# Editing an antibody against a BON domain

The surface covered by this antibody Fv lies on a BON domain-containing protein from Pirellulaceae. It consists mostly of helices and an adjoining loop, with hydrophobic side chains set among polar groups and several arginines.

Target sequence: MNRNLQSIEFRVKSSLTRVGCVDLIVTDFGDGDVEIAGHVDSYNDRVLAITVTRALPGVRRITDSMRH

Starting design: VH: EVQLVESGPALVKPTQTLTLTCSFSGFSLSTDPVQISWIRQPPGKALEWLALIIANKDNDYITYSSSLKTRLTISKDTSKSQVVLTMTNMDPVDTATYYCAREITDSTDGSNAFDLWGRGTLVTVSS VL: QPVLTQPPSASGTPGQRVTISCSGSSSDVDDMGISWYQQVPGTAPKLLIYGNDERPSGVPDRFSGSKSATSASLAISGLQSEDEADYYCAARFYLDDLFVVFGGGTKLTVL

The two are predicted to dock like this:
Amino acid sequence: MNRNLQSIEFRVKSSLTRVGCVDLIVTDFGDGDVEIAGHVDSYNDRVLAITVTRALPGVRRITDSMRH
Amino acid sequence: EVQLVESGPALVKPTQTLTLTCSFSGFSLSTDPVQISWIRQPPGKALEWLALIIANKDNDYITYSSSLKTRLTISKDTSKSQVVLTMTNMDPVDTATYYCAREITDSTDGSNAFDLWGRGTLVTVSS
Amino acid sequence: QPVLTQPPSASGTPGQRVTISCSGSSSDVDDMGISWYQQVPGTAPKLLIYGNDERPSGVPDRFSGSKSATSASLAISGLQSEDEADYYCAARFYLDDLFVVFGGGTKLTVL
């Protein structure tokens, strides 16, 4: 088993980029607590960012600090 | 009052294409985050998720059950407040009650749930 | 593809407490946000619990949810005859795309 796993921040940022949610800032506070900040172009992009992030392994809670 | 209502044919012959419509009222695609899924339930069996649309003015996010993805198409019609599911090549095993449901995301912790369901529409596939 | 496993049936007598479990196939459920639904025969499902333990407005507080590292549970205290229904857990996953998995359902009988 490879124990050099990428950070939650990197995995969340990568996944958000794949679904078109670019230029967001992801902060890992530990214990599955993740903050998403930065600008989004629409409310539905905000929803998509939250939805994808929450569904990733290791994420338990999201603080939404995005701006429209 | 916020409502979802499914409509479509009650009877479909094998190999035909099913088109189901979810009509909704009491909320706006332009101002509220809208996540709509289709879920089916064969008589006496478990719920099975089929498809999701997260509506966006520019780009909708759409995803399908992996086992059924080649047979499913989901789309929206904003002007009619409708979401449409198309399922090709129907078979008797596809006989089920089909539901549309709204999913919401809790802004506090990012959790998701289907907080609003339509009544369901029974589709029977029989030769 | 992840699977959520529930016991196919559960039973209790009025006034008792009943629990229904929901466990992941070969994965840890510790970080999932589990939701629970009640389906009275002949009707659409109704949301009971979201986020593992949060109860929407209008759901009696005798319904509660909890989660451990290996499973999620729905508890019904003060069991009533009207609680006789099918109960489903569900979770949203993201691997290559978002998808939702329902558990197989639990038929609760009130004796």
């Amino acid at each position: 088993m490879n124990r050099n796993l990428q950070s939650i921040e990197f995995r969340v940022k990568s996944s958000l980029t794949r679904v078109g949610c670019v230029d967001l800032i992801v902060t890992d506070f530990g214990d599955g607590d993740v903050e998403i900040a930065g600008h989004v172009d629409s409310y539905n992009d905000r929803v998509l960012a939250i939805t994808v992030t929450r569904a990733l392994p290791g994420v338990r809670r999201i603080t939404d600090s995005m701006r429209h | 009052e916020v409502q979802l209502v499914e409509s479509g044919p009650a009877l479909v012959k094998p190999t035909q294409t099913l088109t189901l419509t979810c009509s909704f009222s009491g909320f706006s695609l332009s101002t509220d985050p809208v996540q709509i899924s289709w879920i089916r339930q064969p008589p006496g069996k478990a719920l099975e998720w089929l498809a999701l649309i997260i509506a966006n003015k520019d780009n909708d996010y759409i995803t399908y059950s992996s086992s059924l993805k080649t047979r499913l198409t989901i789309s929206k019609d904003t002007s009619k407040s409708q979401v449409v599911l198309t399922m090709t090549n129907m078979d008797p095993v596809d006989t089920a009650t089909y539901y549309c449901a709204r999913e919401i995301t809790d802004s506090t912790d990012g959790s998701n749930a289907f907080d609003l369901w339509g009544r369901g529409t029974l589709v029977t596939v029989s030769s | 593809q992840p699977v959520l496993t529930q016991p196919p049936s559960a039973s209790g007598t009025p006034g008792q407490r009943v629990t229904i479990s929901c466990s992941g196939s070969s994965s840890d459920v510790d970080d999932m946000g589990i939701s629970w639904y009640q389906q009275v025969p002949g009707t659409a499902p109704k949301l009971l619990i979201y986020g593992n333990d949060e109860r929407p407005s209008g759901v009696p507080d005798r319904f509660s949810g909890s989660k451990s590292a290996t499973s999620a549970s729905l508890a019904i205290s003060g069991l009533q005859s009207e609680d006789e229904a099918d109960y489903y857990c569900a979770a949203r996953f993201y691997l290559d795309d978002l998808f939702v998995v329902f558990g197989g359902g639990t038929k609760l009988t009130v004796l």

Structures and binding changes alike were computed, not measured in the lab. Binder residues are marked HC (heavy chain) or LC (light chain) and numbered sequentially along each chain; unmarked residues are the target's. Each round edited the best design so far, called the baseline. The starting design had no reliable predicted position on the target.

## Round 1: HC Asp32Asn + LC Asp30Gly

The sequence containing HC Asp32Asn + LC Asp30Gly was predicted to bind more loosely. The edits removed negative charges from CDR-H1 and CDR-L1, but neither design could be placed confidently, so contacts offered no explanation.

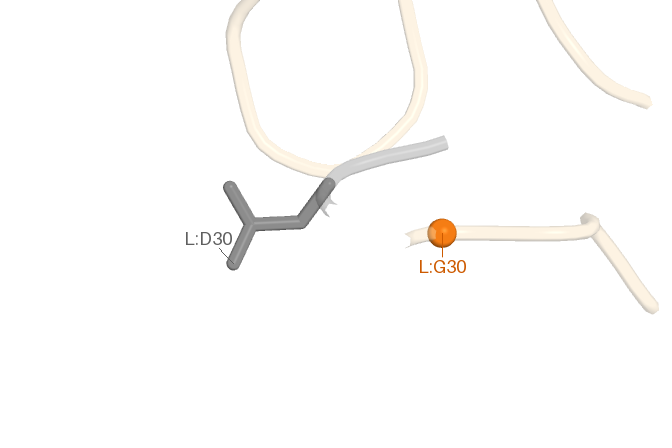
LC Asp30Gly, with the old binder laid onto the new pose, shows the old side chain in gray and the new in orange; target residues, blue in close-ups, are too distant to appear. Throughout, dashed lines are the polar contacts of just the one model drawn; the discussion ignores those that don't recur across predictions.

## Round 2: HC Asp32Asn + LC Leu95Trp

For HC Asp32Asn + LC Leu95Trp, the affinity prediction was a decline from the baseline. The same heavy-chain charge loss came with a bulkier CDR-L3 side chain. The pose stayed uncertain, and neither edit could be singled out.

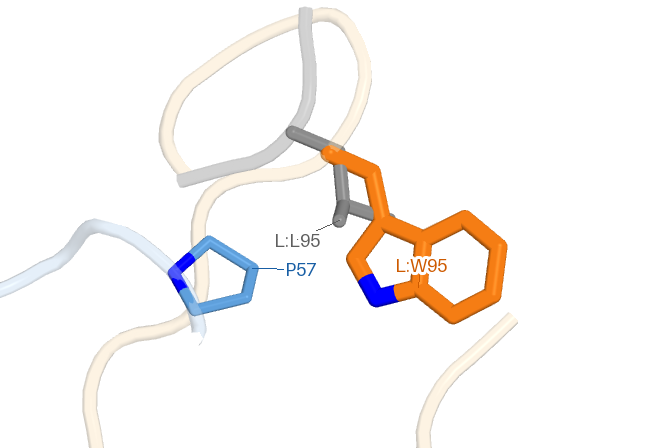
LC Leu95Trp appears near Pro57, with the old binder laid onto the new pose.

## Round 3: HC Gln35Glu

In silico, the HC Gln35Glu variant's affinity declined. An acid replaced a similarly sized amide in CDR-H1, again without a trustworthy pose to interpret. The starting design remained the baseline.

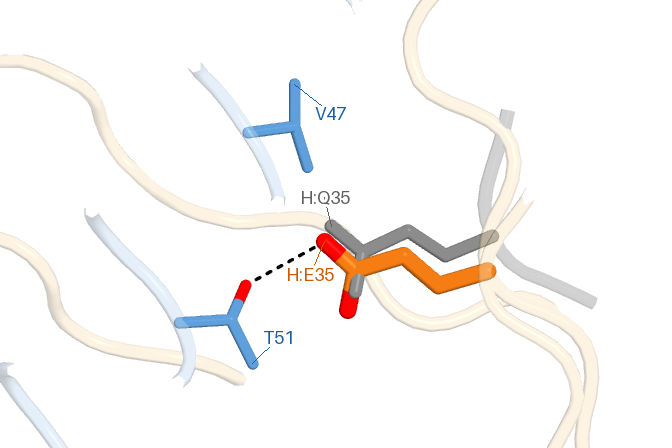
HC Gln35Glu is shown with Val47 and Thr51.

## Round 4: HC Thr31Asp + HC Ile54Phe

With HC Thr31Asp + HC Ile54Phe, the antibody was predicted to bind far more tightly, and it became the baseline. A confident pose emerged, with HC Phe54 in CDR-H2 resting against Asn44, Val47 and Leu48. HC Asp31 in CDR-H1 made no consistent contact. A broad aromatic ring suits such exposed hydrophobic helix residues, making it a plausible contributor, although the edits were not tested separately.

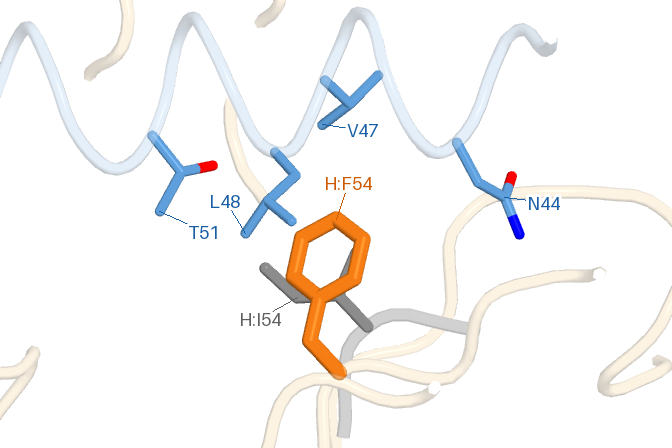
HC Ile54Phe is shown with Asn44, Val47, Leu48 and Thr51.

## Round 5: LC Phe93Met

The affinity prediction for LC Phe93Met was an improvement, and the edit was kept. This CDR-L3 residue only grazed Ala55, whether as a rigid ring or a flexible methionine, so the contacts did not explain the gain.

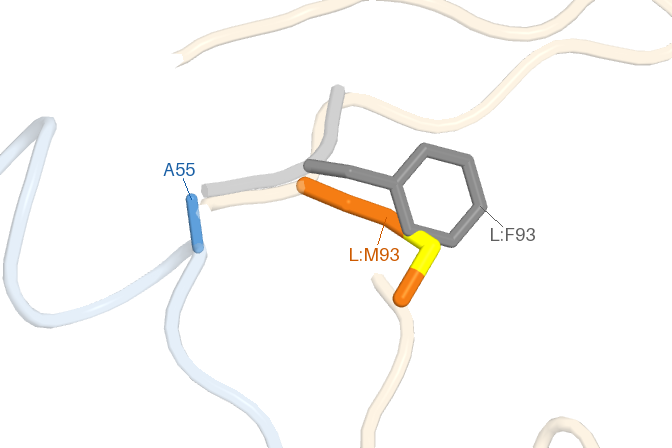
LC Phe93Met is shown beside Ala55.

## Round 6: HC Phe54Leu + LC Tyr94Trp

The computed affinity of HC Phe54Leu + LC Tyr94Trp fell far below the baseline. HC Leu54 kept Leu48 but lost Val47. In CDR-L3, LC Trp94 retained the tyrosine's packing against Ser15, Val19, Val52, Ala55 and Leu56 and its backbone hydrogen bond with Ala55, while adding a hydrogen bond to Ser15.

Elsewhere, packing disappeared between HC Thr105 and Val47, LC Asp31 and Arg60, and LC Leu98 and Val52. Shrinking one side chain while enlarging another may have disturbed the wider fit.

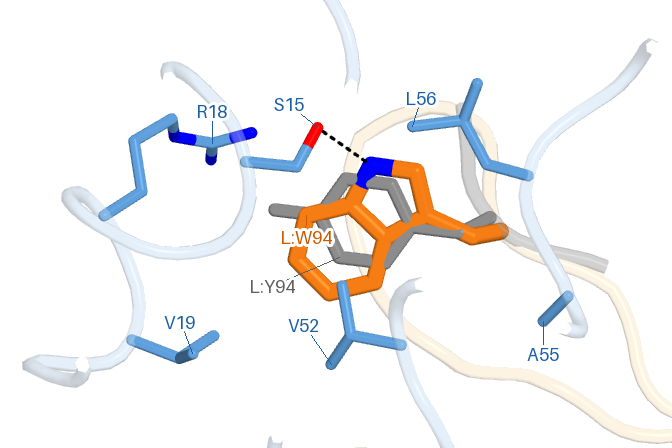
LC Tyr94Trp is shown among Ser15, Arg18, Val19, Val52, Ala55 and Leu56.

## Round 7: HC Val34Asn

The sequence containing HC Val34Asn was predicted to bind more loosely. Neither residue contacted the target steadily, yet the salt bridge between LC Asp30 and Arg60 vanished. The valine may support CDR-H1's shape and thereby influence how the whole antibody sits.

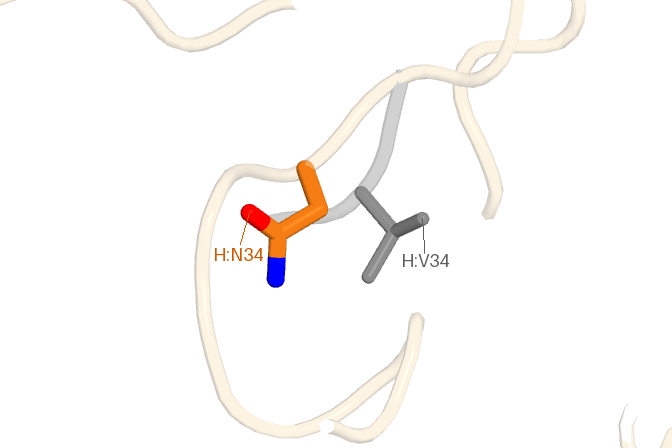
HC Val34Asn is shown with no target residue near enough to draw.

## Round 8: HC Ala55Thr + HC Ser107Leu

For HC Ala55Thr + HC Ser107Leu, the prediction was improved affinity, and both edits joined the baseline. In CDR-H2, HC Ala55 had only brushed Asn44, whereas threonine made a backbone hydrogen bond to it. In CDR-H3, HC Ser107 had skimmed Tyr43 and Ile50, whereas leucine packed against Tyr43 and Val47. The added hydrogen bond, the extra hydrophobic coverage or both could have helped.

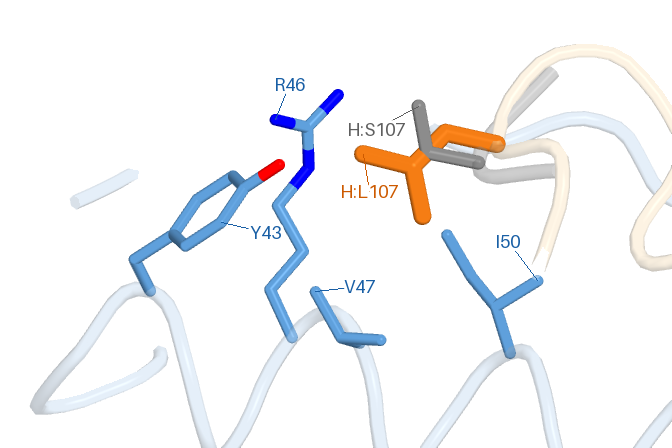
HC Ser107Leu is shown with Tyr43, Arg46, Val47 and Ile50.

## Round 9: HC Phe54Ile + HC Asp109Ile

In silico, affinity dropped sharply with HC Phe54Ile + HC Asp109Ile. The branched HC Ile54 met Val52 instead of Val47 and Leu48, while HC position 109 in CDR-H3 stayed at the fringe of Arg54. Packing of HC Asp32 on Asn44, LC Asp31 on Pro57 and LC Tyr94 on Val19 was also lost, suggesting that the disturbance reached both chains.

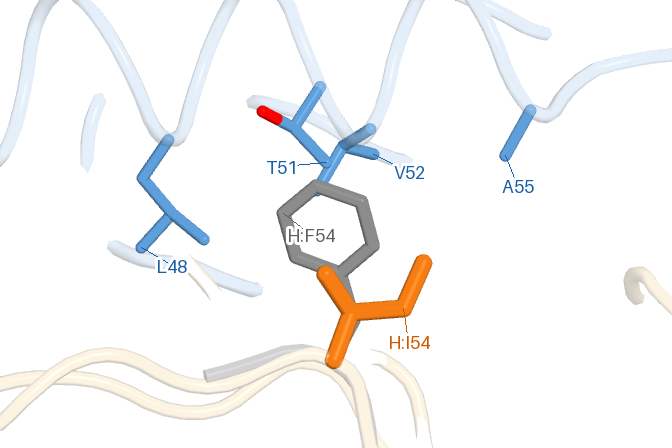
HC Phe54Ile appears with Leu48, Thr51, Val52 and Ala55, with the old binder laid onto the new pose.

## Round 10: HC Pro33Glu + LC Leu95Gly

The sequence carrying HC Pro33Glu + LC Leu95Gly was predicted to bind much more loosely. HC Pro33 in CDR-H1 had nestled against Tyr43, Asn44 and Val47. Glutamate instead lay against Ser42 and Asn44 and hydrogen-bonded to the backbone of Tyr43 and Asn44. LC Gly95 gave up the leucine's contact with Pro57.

HC Val34 and HC Phe54 gained contacts with Asn44 as HC Asp32 lost its own. HC Thr105 traded its Thr51 hydrogen bond for Val47 packing, and LC Asp31 stopped packing against Gly58. The new contacts apparently could not make up for those surrendered.

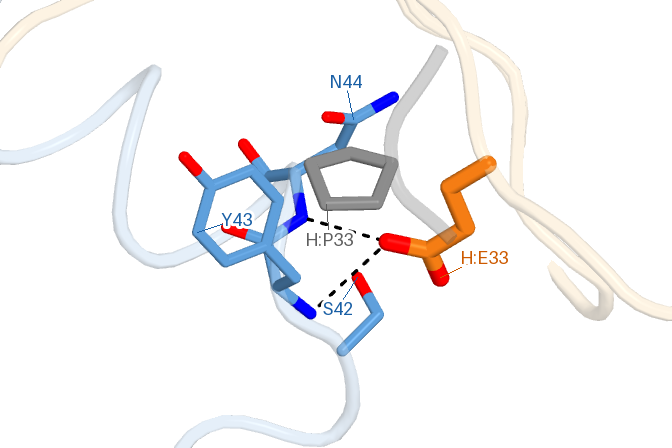
HC Pro33Glu appears with Ser42, Tyr43 and Asn44, with the old binder laid onto the new pose.

## Round 11: HC Phe54Asp + HC Gly110Glu

The affinity prediction for HC Phe54Asp + HC Gly110Glu was a steep decline, and no reliable pose remained. Aspartate probably matched the hydrophobic Val47 and Leu48 poorly. HC Gly110 had only grazed Ile50 and Arg54, but glutamate there may also have crowded or constrained CDR-H3.

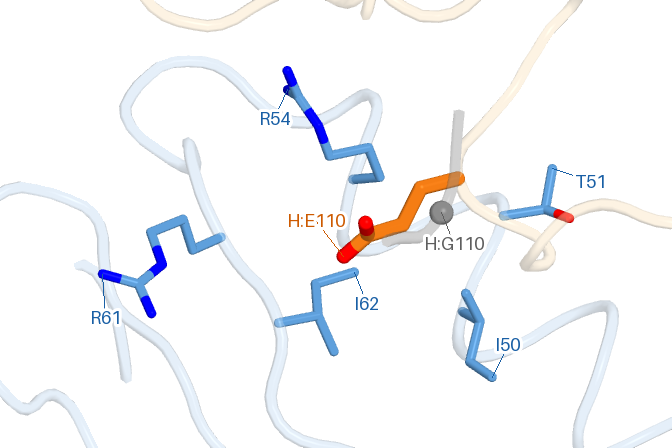
HC Gly110Glu appears with Ile50, Thr51, Arg54, Arg61 and Ile62, with the variant laid onto the earlier pose.

## Round 12: HC Pro33Gln + LC Leu98Met

The modelled affinity of HC Pro33Gln + LC Leu98Met was far below the baseline. HC Gln33 kept Asn44 and Val47 and added a backbone hydrogen bond to Asn44, but lost Tyr43. LC Met98 in CDR-L3 covered Thr51 and Val52, as leucine had. HC Asp32 also lost its packing with Asn44, and LC Asp31 with Pro57. Proline's rigidity and Tyr43 contact may matter, though a cost from methionine could not be excluded.

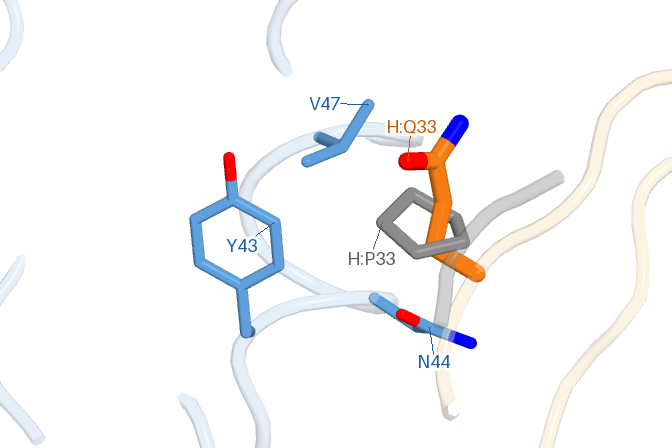
HC Pro33Gln is shown with Tyr43, Asn44 and Val47.

## Round 13: LC Asp30Lys + LC Leu98Tyr

With LC Asp30Lys + LC Leu98Tyr, the antibody was predicted to bind far more loosely. Reversing the charge at LC position 30 broke its salt bridge with Arg60 and left only a glancing contact, although LC Asp31 formed a replacement bridge. LC Tyr98 kept Thr51 but exchanged Val52 for Ala55.

Packing was lost between HC Asp32 and Asn44, LC Asp31 and Pro57, and LC Arg92 and Thr51. Charge repulsion and excess bulk were both plausible causes.

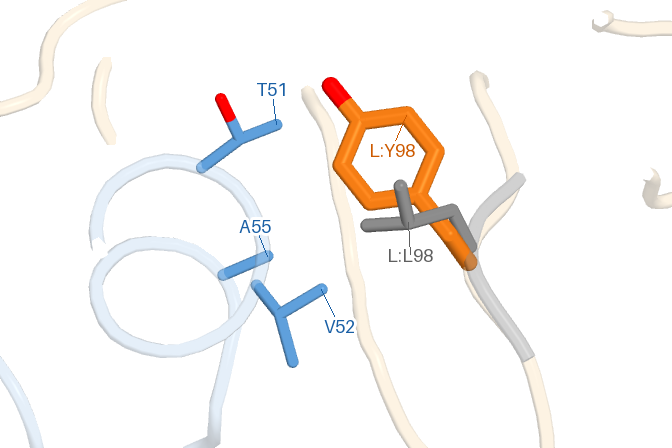
LC Leu98Tyr is shown with Thr51, Val52 and Ala55.

## Round 14: HC Phe54Ile + LC Met32Tyr

For HC Phe54Ile + LC Met32Tyr, the prediction was a large decline in affinity. The antibody adopted a different pose, in which HC Ile54 merely brushed Leu48, Thr51, Val52 and Ala55. In CDR-L1, LC Tyr32 lay against Pro57, whereas methionine had skimmed Arg54. Losing the ring on Val47 and Leu48 may have unseated the binder, or the new tyrosine may have shifted it.

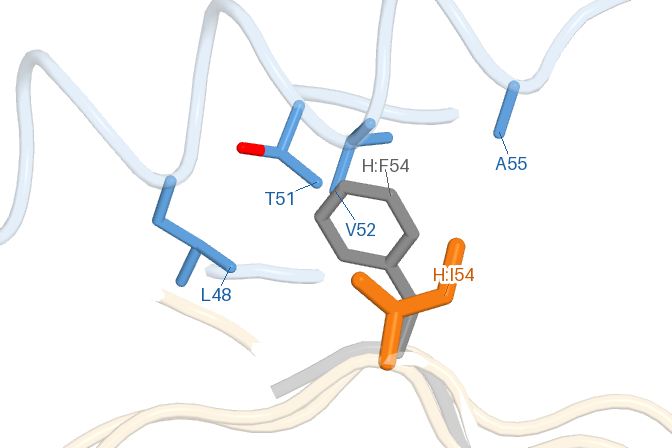
HC Phe54Ile appears with Leu48, Thr51, Val52 and Ala55, with the old binder laid onto the new pose.

## Round 15: HC Thr105Gly + LC Tyr94Leu

In silico, the HC Thr105Gly + LC Tyr94Leu variant's affinity fell steeply, and its placement became uncertain. The edits removed both the CDR-H3 threonine that hydrogen-bonded to Thr51 and the ring lying across Val19, Val52 and their neighbours. Either loss could have undermined the interface.

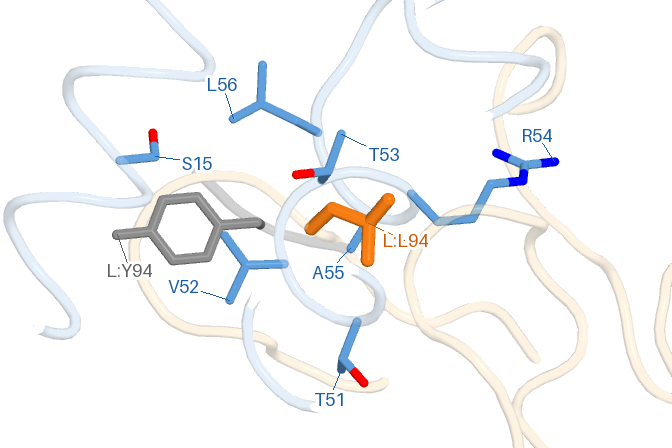
LC Tyr94Leu appears with Ser15 and Thr51 through Leu56, with the variant laid onto the earlier pose.

## Round 16: LC Gly33Asp + LC Tyr94Ser

The sequence containing LC Gly33Asp + LC Tyr94Ser was predicted to bind much more loosely. LC Asp33 in CDR-L1, like glycine, hardly reached Arg54. LC Ser94 kept the backbone hydrogen bond with Ala55 and packing against Ala55 and Leu56, but lost Ser15, Val19 and Val52, probably because it was too small.

LC Arg92 gained contact with Ala55, while LC Leu95 left Pro57 and LC Asp96 lost its salt bridge with Arg3.

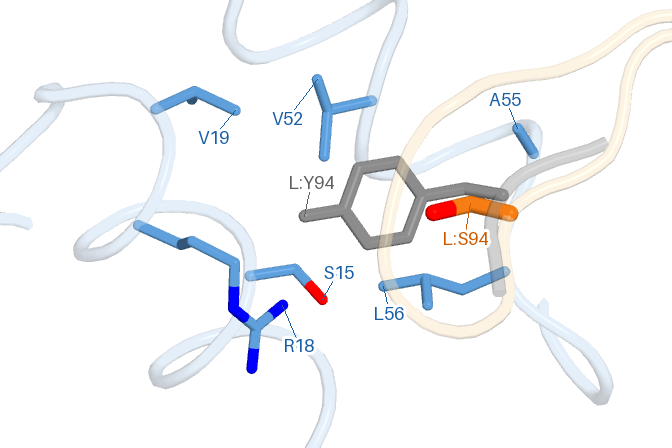
LC Tyr94Ser is shown among Ser15, Arg18, Val19, Val52, Ala55 and Leu56.

## The resulting design

The best design came from round 8 and carried HC Thr31Asp + HC Ile54Phe + HC Ala55Thr + HC Ser107Leu + LC Phe93Met. It had a confident modelled interface and was predicted to bind far better than the start.

Final design: VH: EVQLVESGPALVKPTQTLTLTCSFSGFSLSDDPVQISWIRQPPGKALEWLALIFTNKDNDYITYSSSLKTRLTISKDTSKSQVVLTMTNMDPVDTATYYCAREITDLTDGSNAFDLWGRGTLVTVSS VL: QPVLTQPPSASGTPGQRVTISCSGSSSDVDDMGISWYQQVPGTAPKLLIYGNDERPSGVPDRFSGSKSATSASLAISGLQSEDEADYYCAARMYLDDLFVVFGGGTKLTVL

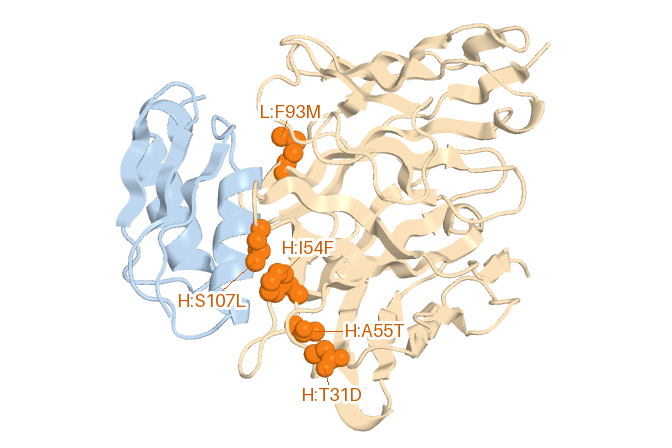
The whole complex shows the target in pale blue and the binder in pale orange, with side chains that differ from the start as orange spheres.

## What this target wants

The predictions favored two aromatic anchors: HC Phe54 on Val47 and Leu48, and LC Tyr94 across Ser15, Val19, Val52, Ala55 and Leu56. Around them, the preferred design used nonpolar side chains, with HC Pro33 and HC Leu107 on Tyr43 and Val47, LC Leu95 on Pro57, and LC Leu98 on Thr51 and Val52.

Polar contacts completed the fit. HC Thr55, HC Asn56 and HC Thr105 hydrogen-bonded to Asn44, Asp45 and Thr51, respectively, and LC Asp31 to Arg54 and Gly58. The acids LC Asp30 and LC Asp96 paired with Arg60 and Arg3.

The predictions disfavored variants that replaced either anchor, put polar residues at HC positions 33 or 34, or removed the acid at LC position 30. Most of that evidence came from paired edits, so individual preferences remain inferences. Extra hydrogen bonds did not rescue variants that gave up established packing.